Side-chain edits in a minibinder against a DUF4625 domain

The target was a bacterial DUF4625 domain-containing protein.

Target sequence: MSGVLASCLQGVKYPPEPQITYLSYTETDSLDLLGNPTSHFVLITFEFTDGDGNLGEPESSLTKNLFVSEYGILNGEKQTPVESQYRMPDITPKGQNKSLKGEVDVDIVLFANYPYDSVQFEIYIKDRSNNESNIITTPIIPL

Starting binder: MSEKYSFLPMKLPKEQAKEFLKQVLSDFDVDVDEVLDNLPEAVELKKDGKVVRIEYDKEDDIFNIQVMYIRVF

In silico complex, binder last:
């Protein structure tokens, strides 16, 4: 089965509000010149849909539209989250069909002296009409 | 000593930002030193679905760097 034109061939219509679905994570550590861990790289993948084609921001905009709550976990106890914000670029398709479906991998970096033994993330996005998506929650990710 | 940097997105002073970006942009055809030396408020670099955004915070002299991959179906 060819997946190249699957969404166009299906003619799928999505709700105007953005919706996201957690898909997967990977975690990879990097080392310094002495062989000590320097960073944890956590790549979170989620799927998105948007029926209005208004997802993302133009390059010149500083508006943030992707929101991450990071919960450090130590000995099974979830800590107060650290909040951060990302900016998805404008991905509005050209043409007549403004329905969007796709995937985002967000590369989250934690320094090696990160004081928790695992981490969990909550993520949501906003469109240009300020509609919030549902919130997704990752599994607990061992570090 | 307290941590100066948020981990999300990467918040780095210039020299550390250069080293990080040399890794992240290794598959791009760009001069990282030139990008950072001529950076306006923000720049966004895209290649094959990989998106690297760099924003400069003049007040704190900090570079905010994010990396994501986006695939539209």
């Amino acid at each position: 089965m060819s997946g190249v034109l699957a969404s166009c061939l299906q003619g799928v219509k999505y709700p105007p509000e953005p919706q996201i679905t957690y898909l997967s994570y990977t975690e990879t550590d990097s080392l310094d010149l002495l062989g000590n861990p320097t960073s944890h790289f956590v790549l979170i993948t989620f799927e998105f849909t948007d029926g209005d084609g208004n997802l993302g921001e133009p390059e010149s905009s500083l508006t943030k539209n992707l929101f991450v709550s990071e919960y450090g976990i130590l000995n099974g106890e979830k800590q107060t989250p650290v909040e951060s914000q990302y900016r998805m670029p404008d991905i509005t398709p050209k043409g007549q069909n403004k329905s969007l479906k796709g995937e985002v991998d967000v590369d989250i970096v934690l320094f090696a002296n990160y004081p928790y033994d695992s981490v969990q993330f909550e993520i949501y996005i906003k469109d240009r009409s300020n509609n919030e998506s549902n919130i997704i929650t990752t599994p607990i990710i061992p570090l | 000593m307290s941590e100066k940097y948020s981990f999300l997105p990467m918040k780095l002073p210039k020299e550390q930002a250069k080293e990080f970006l040399k890794q992240v942009l290794s598959d791009f055809d760009v001069d990282v030193d030139e990008v950072l030396d001529n950076l306006p408020e923000a720049v966004e670099l895209k290649k094959d679905g990989k998106v690297v955004r760099i924003e400069y915070d003049k007040e704190d002299d900090i570079f905010n760097i994010q990396v994501m991959y986006i695939r539209v179906f």

All structures and binding outcomes here were computed, not measured.

The first mutant, E44N with F73E, was predicted to weaken binding relative to the starting design, which remained the reference. On the binder's second strand, N44 lost the salt bridge to target R87. At its C-terminus, E73 came near target E47, a like charge. Either change could have contributed.

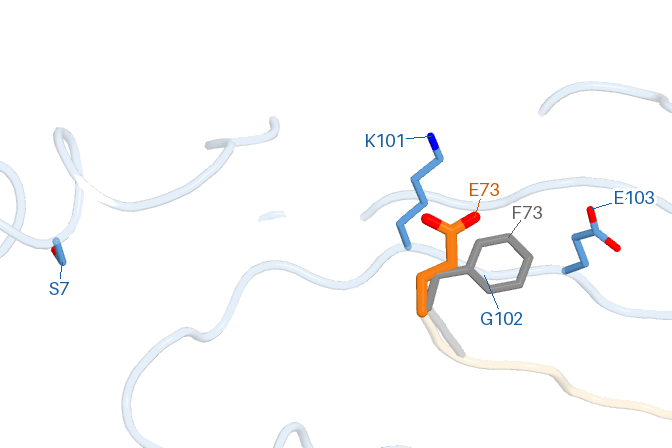
F73E, with the old side chain gray, the new one orange, and target K101, G102 and E103 blue. Each close-up shows one of several predicted models, with close polar atoms joined by dashes; some don't hold up in repeat predictions, and the text doesn't count them.

The E3L, Q66E, Y69N mutant was expected to bind less tightly than the reference. The binder shifted, bringing its L3 against target F48 and I91. On its fourth strand, E66 lost target R87, and N69 gave up the tyrosine's contact with target L43 and backbone pairing with D105. The new hydrophobic contacts apparently did not compensate.

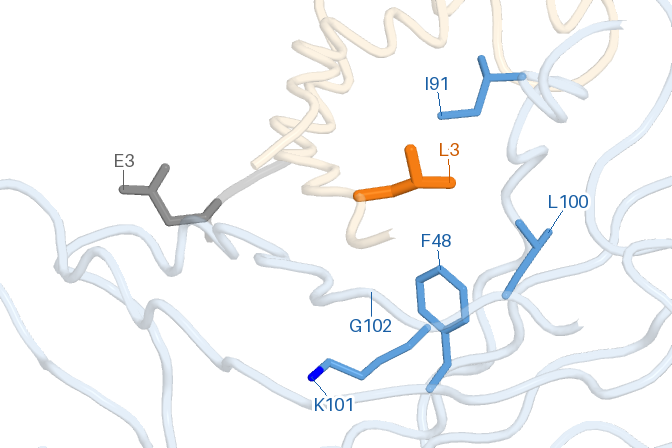
E3L near target F48 and I91, with the old binder overlaid on the new pose.

Predicted binding strength for S6N with L8S was higher, and this mutant became the reference. In the binder's N-terminal loop, L8 had rested against target S84, Y86 and I108, whereas S8 hydrogen-bonded to Y86. N6 only grazed the target. The polar contact may have helped, but the two edits were not separated.

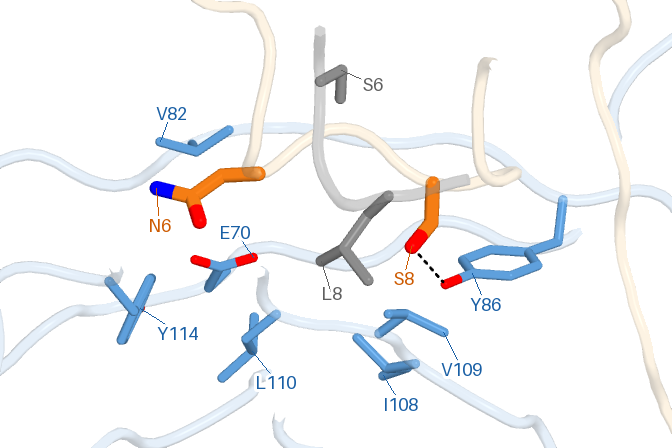
L8S and S6N near target V82, Y86, I108 and L110.

For M68Q, the model expected binding to fall sharply, and it could not place the binder reliably. On the fourth strand, M68 had lain among target Y86, R87, M88 and V106. A polar amide probably fitted poorly in this largely hydrophobic site, which offered little to replace its hydrogen bonds to water.

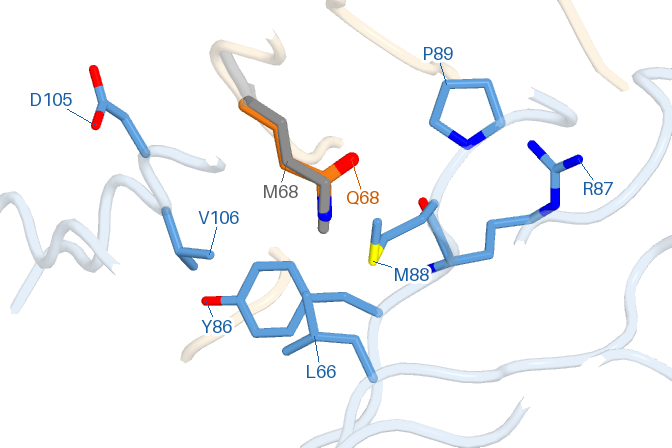
M68Q among target L66, Y86, M88 and V106.

N6I weakened predicted binding. The loop asparagine had brushed target V82, L110 and F111, while isoleucine made no lasting contact. Such faint contacts did not explain the loss.

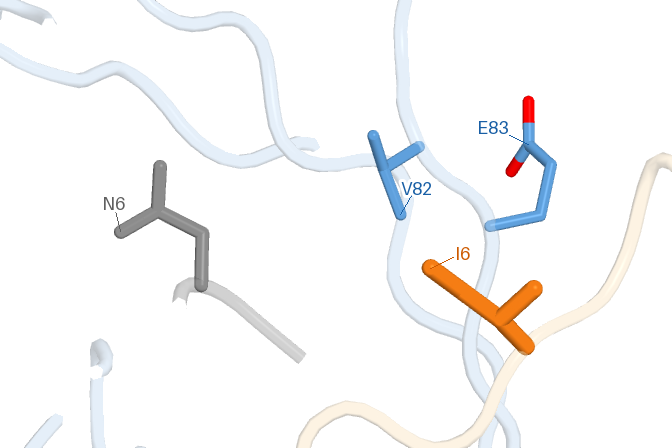
N6I near target V82 and E83, with the old binder overlaid on the new pose.

The Y5W, R53E, V67Y mutant was expected to bind far less tightly, and no dependable complex emerged. Binder Y5 had only skimmed target F111, R53 had hydrogen-bonded to the backbone of target E59 and S61, and V67 had paired with target D107. An acid near E59 or added bulk at the strand pairing might have been responsible.

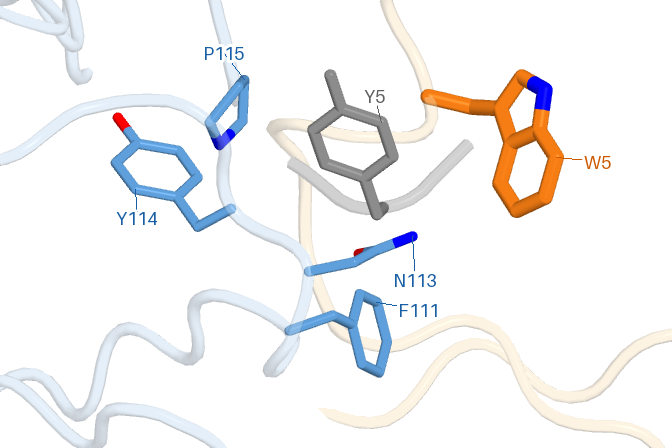
Y5W near target F111 and Y114, with the mutant overlaid on the earlier pose.

Binding for R53W was computed to be stronger, making it the new reference. On the third strand, arginine had supplied hydrogen bonds but sat close to the positive target R87. Tryptophan gave up those bonds and lay against target L62 and R87. Removing the repulsion while covering a leucine plausibly outweighed the loss.

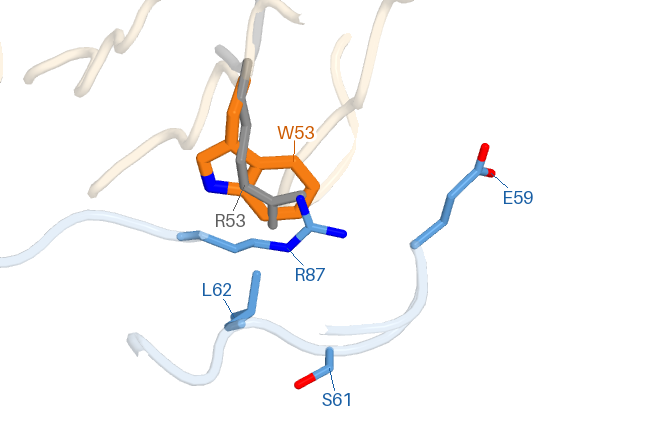
R53W beside target E59, S61, L62 and R87.

For F20Y, F63Y and Q66E together, the model expected binding to rise, and all three were carried forward. Binder E66 gained a salt bridge to target K64 while keeping the hydrogen bond to the R87 backbone. In the binder's helix, position 20 moved from target L33 to F41, and Y63 stayed off the interface. The salt bridge was a plausible cause, although Q66E had also appeared in the lower-ranked second mutant and was never tested alone.

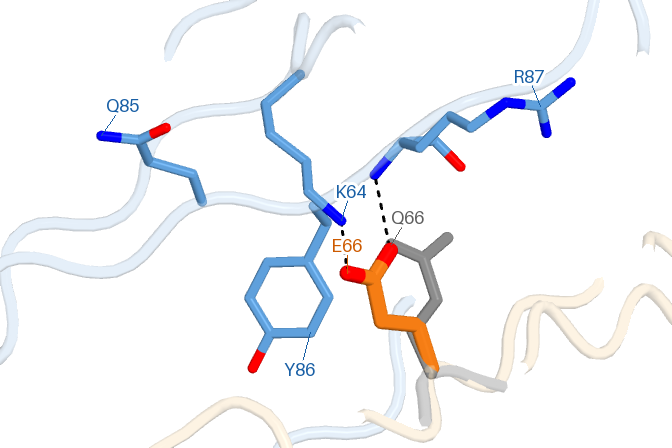
Q66E beside target K64, Y86 and R87.

Y20I, V67I and Y69D together weakened predicted binding. The binder adopted another pose, losing the helix contact with target F41 and the fourth strand's pairing with target D105 and D107. As with Y69N, replacing Y69 accompanied a displaced binder, suggesting that its ring helped seat the strand.

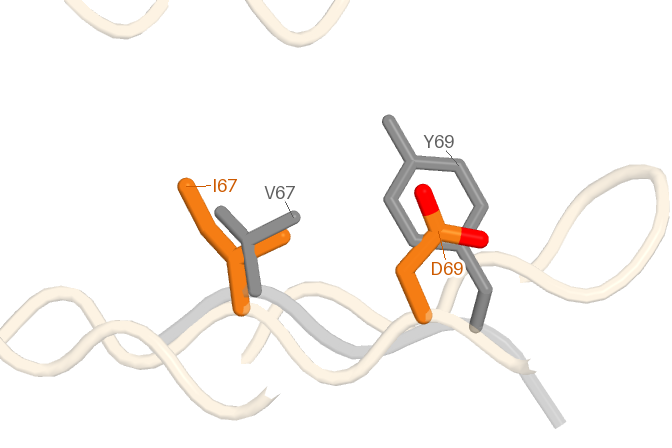
Y69D and V67I, with the old binder overlaid on the new pose and no target residue near enough to draw.

The N6S, W53R, E66Q mutant was expected to bind much less tightly. These edits restored three starting residues. Binder R53 regained its hydrogen bonds but sat near both target K64 and R87, while Q66 lost the salt bridge to K64. This supported the inference that the basic patch disfavored a positive partner.

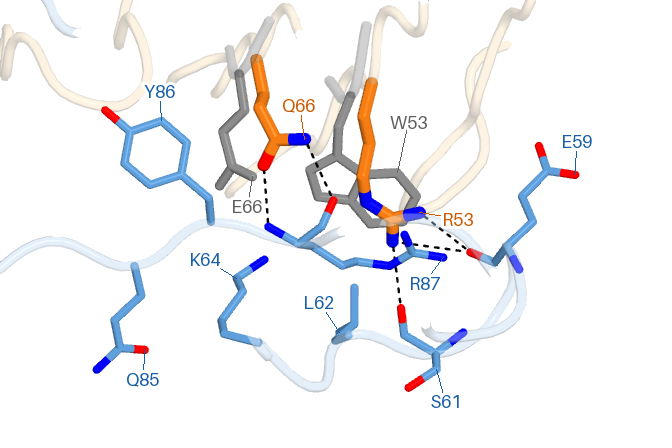
W53R and E66Q near target L62, K64 and R87.

Predicted binding strength for M68R with F73W was far lower, with no trustworthy placement. Binder M68 had filled the site lined by target L66, Y86, M88 and V106, and F73 had lain along target K101 to E103. Burying a charge beside target R87 was the likelier problem, given M68Q, though the tryptophan could have contributed.

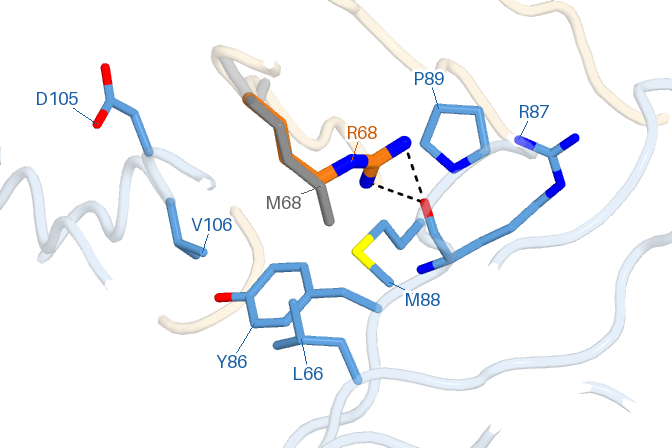
M68R among target L66, Y86, R87, M88 and V106.

For M1I, P9A and F73L, the model expected binding to fall. The pose changed, and binder L73 lost the backbone pairing with target K101. A9 still touched target Y86, as proline had, and position 1 remained out of contact. Losing proline's rigidity may have let the loop rearrange.

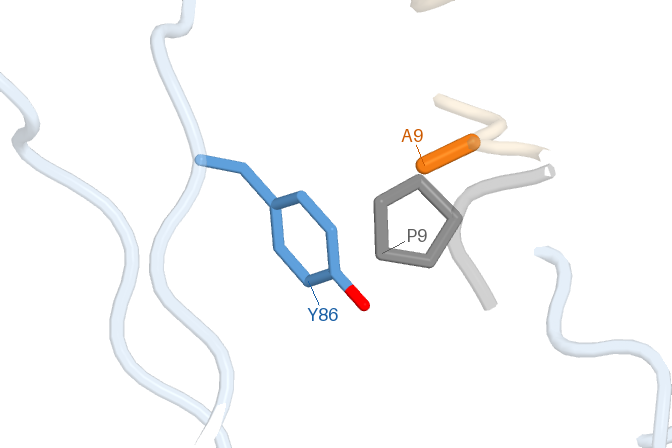
P9A beside target Y86, with the old binder overlaid on the new pose.

P9I was predicted to weaken binding. Isoleucine kept the contact with target Y86 and added backbone pairing with target D107, but in a different pose. Proline lacks a backbone NH, so it may have discouraged this alternative pairing as well as stiffening the loop.

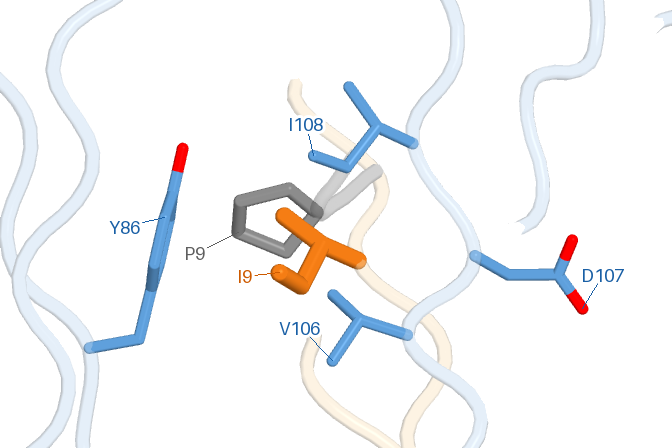
P9I near target Y86 and D107, with the old binder overlaid on the new pose.

The V67L mutant was expected to bind about as well as the reference and was not kept. Leucine preserved both the backbone pairing and the contact with target D107, so this strand position apparently accepted leucine as readily as valine.

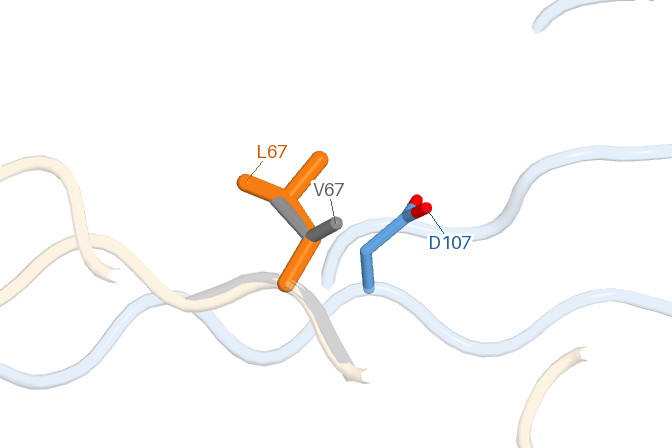
V67L beside target D107.

Computed binding strength for E44I, V51D and E66K together was far lower, and the binder found no reliable position. Binder E44 and E66 had formed salt bridges with target R87 and K64, and V51, on the third strand, had rested on target P89. The edits removed both acids, put a lysine where it would probably repel K64, and charged a nonpolar contact. Their separate costs could not be told apart.

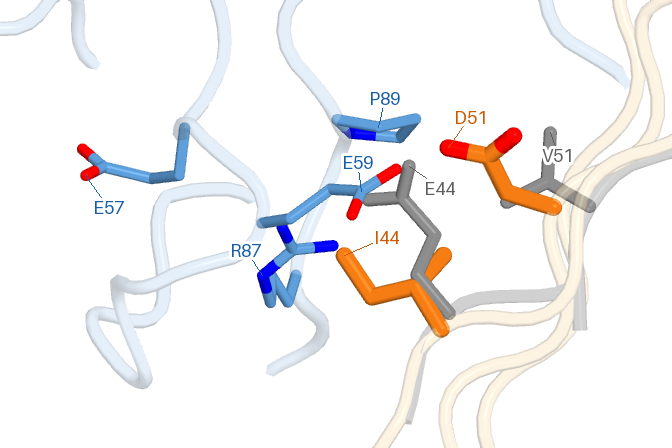
E44I and V51D near target E59, R87 and P89, with the mutant overlaid on the earlier pose.

For M68L with F73Q, the model expected binding roughly to hold, leaving the reference in place. Binder L68 still reached target L66, Y86, M88 and V106, and Q73 kept the pairing with target K101. Set against glutamine and arginine, leucine suggested that position 68 needed hydrophobic character more than methionine itself.

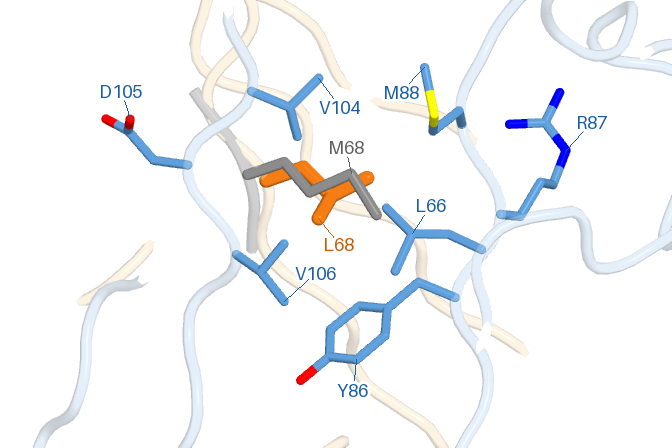
M68L among target L66, Y86, M88 and V106.

M1L with Y5L left predicted binding about unchanged, and neither edit was kept. Both positions lay in the binder's N-terminal loop and made no persistent contact with the target before or after, which probably explained the tolerance.

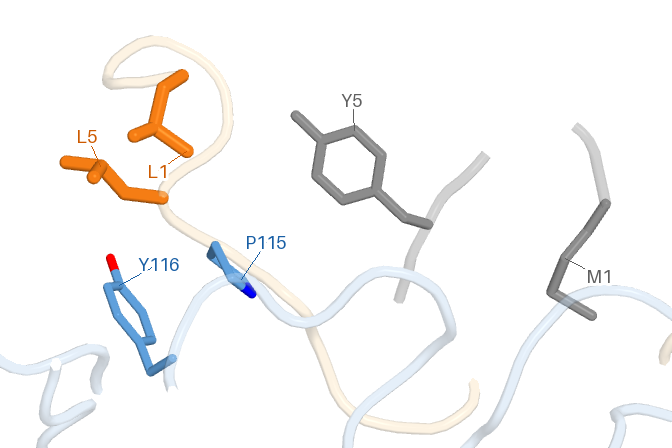
M1L and Y5L near target P115 and Y116, with the old binder overlaid on the new pose.

The F73Q mutant was expected to bind about as tightly as the reference, which stayed. Glutamine lost the contacts with target G102 and E103 but still touched K101 and paired with its backbone. The aromatic ring therefore seemed dispensable as long as that pairing survived.

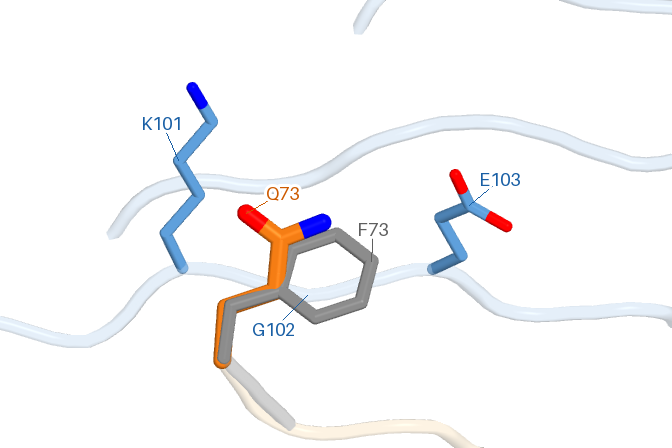
F73Q beside target K101, G102 and E103.

The best design overall was the eighth mutant, carrying S6N, L8S, F20Y, R53W, F63Y and Q66E. It was predicted to bind far better than the start, with a confidently modelled interface.

Final binder: MSEKYNFSPMKLPKEQAKEYLKQVLSDFDVDVDEVLDNLPEAVELKKDGKVVWIEYDKEDDIYNIEVMYIRVF

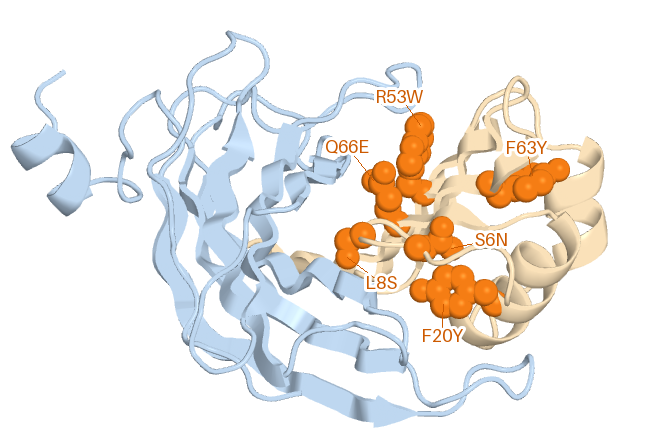
The final complex, with the target pale blue, the binder pale orange and the side chains that differ from the start shown as orange spheres.

The predictions favored a binder whose fourth strand and C-terminus paired with the target backbone, through binder positions 67, 69, 71 and 73 against target D107, D105, E103 and K101. Along that strand they favored methionine or leucine at 68, in the site lined by target L66, Y86, M88 and V106, and apparently tyrosine at 69 against target L43. Around target L62, K64 and R87 they favored tryptophan at 53 and, on evidence from combined edits, glutamates at 44 and 66. Proline at 9 and asparagine at 6 were preferred in the loop, and serine at 8 and tyrosine at 20 came with improved mutants. Positions 1 and 5 accepted leucine, and 73 accepted glutamine. The predictions argued against polar or charged residues at 68, positive charges at 53 or 66, and edits that displaced the paired strand.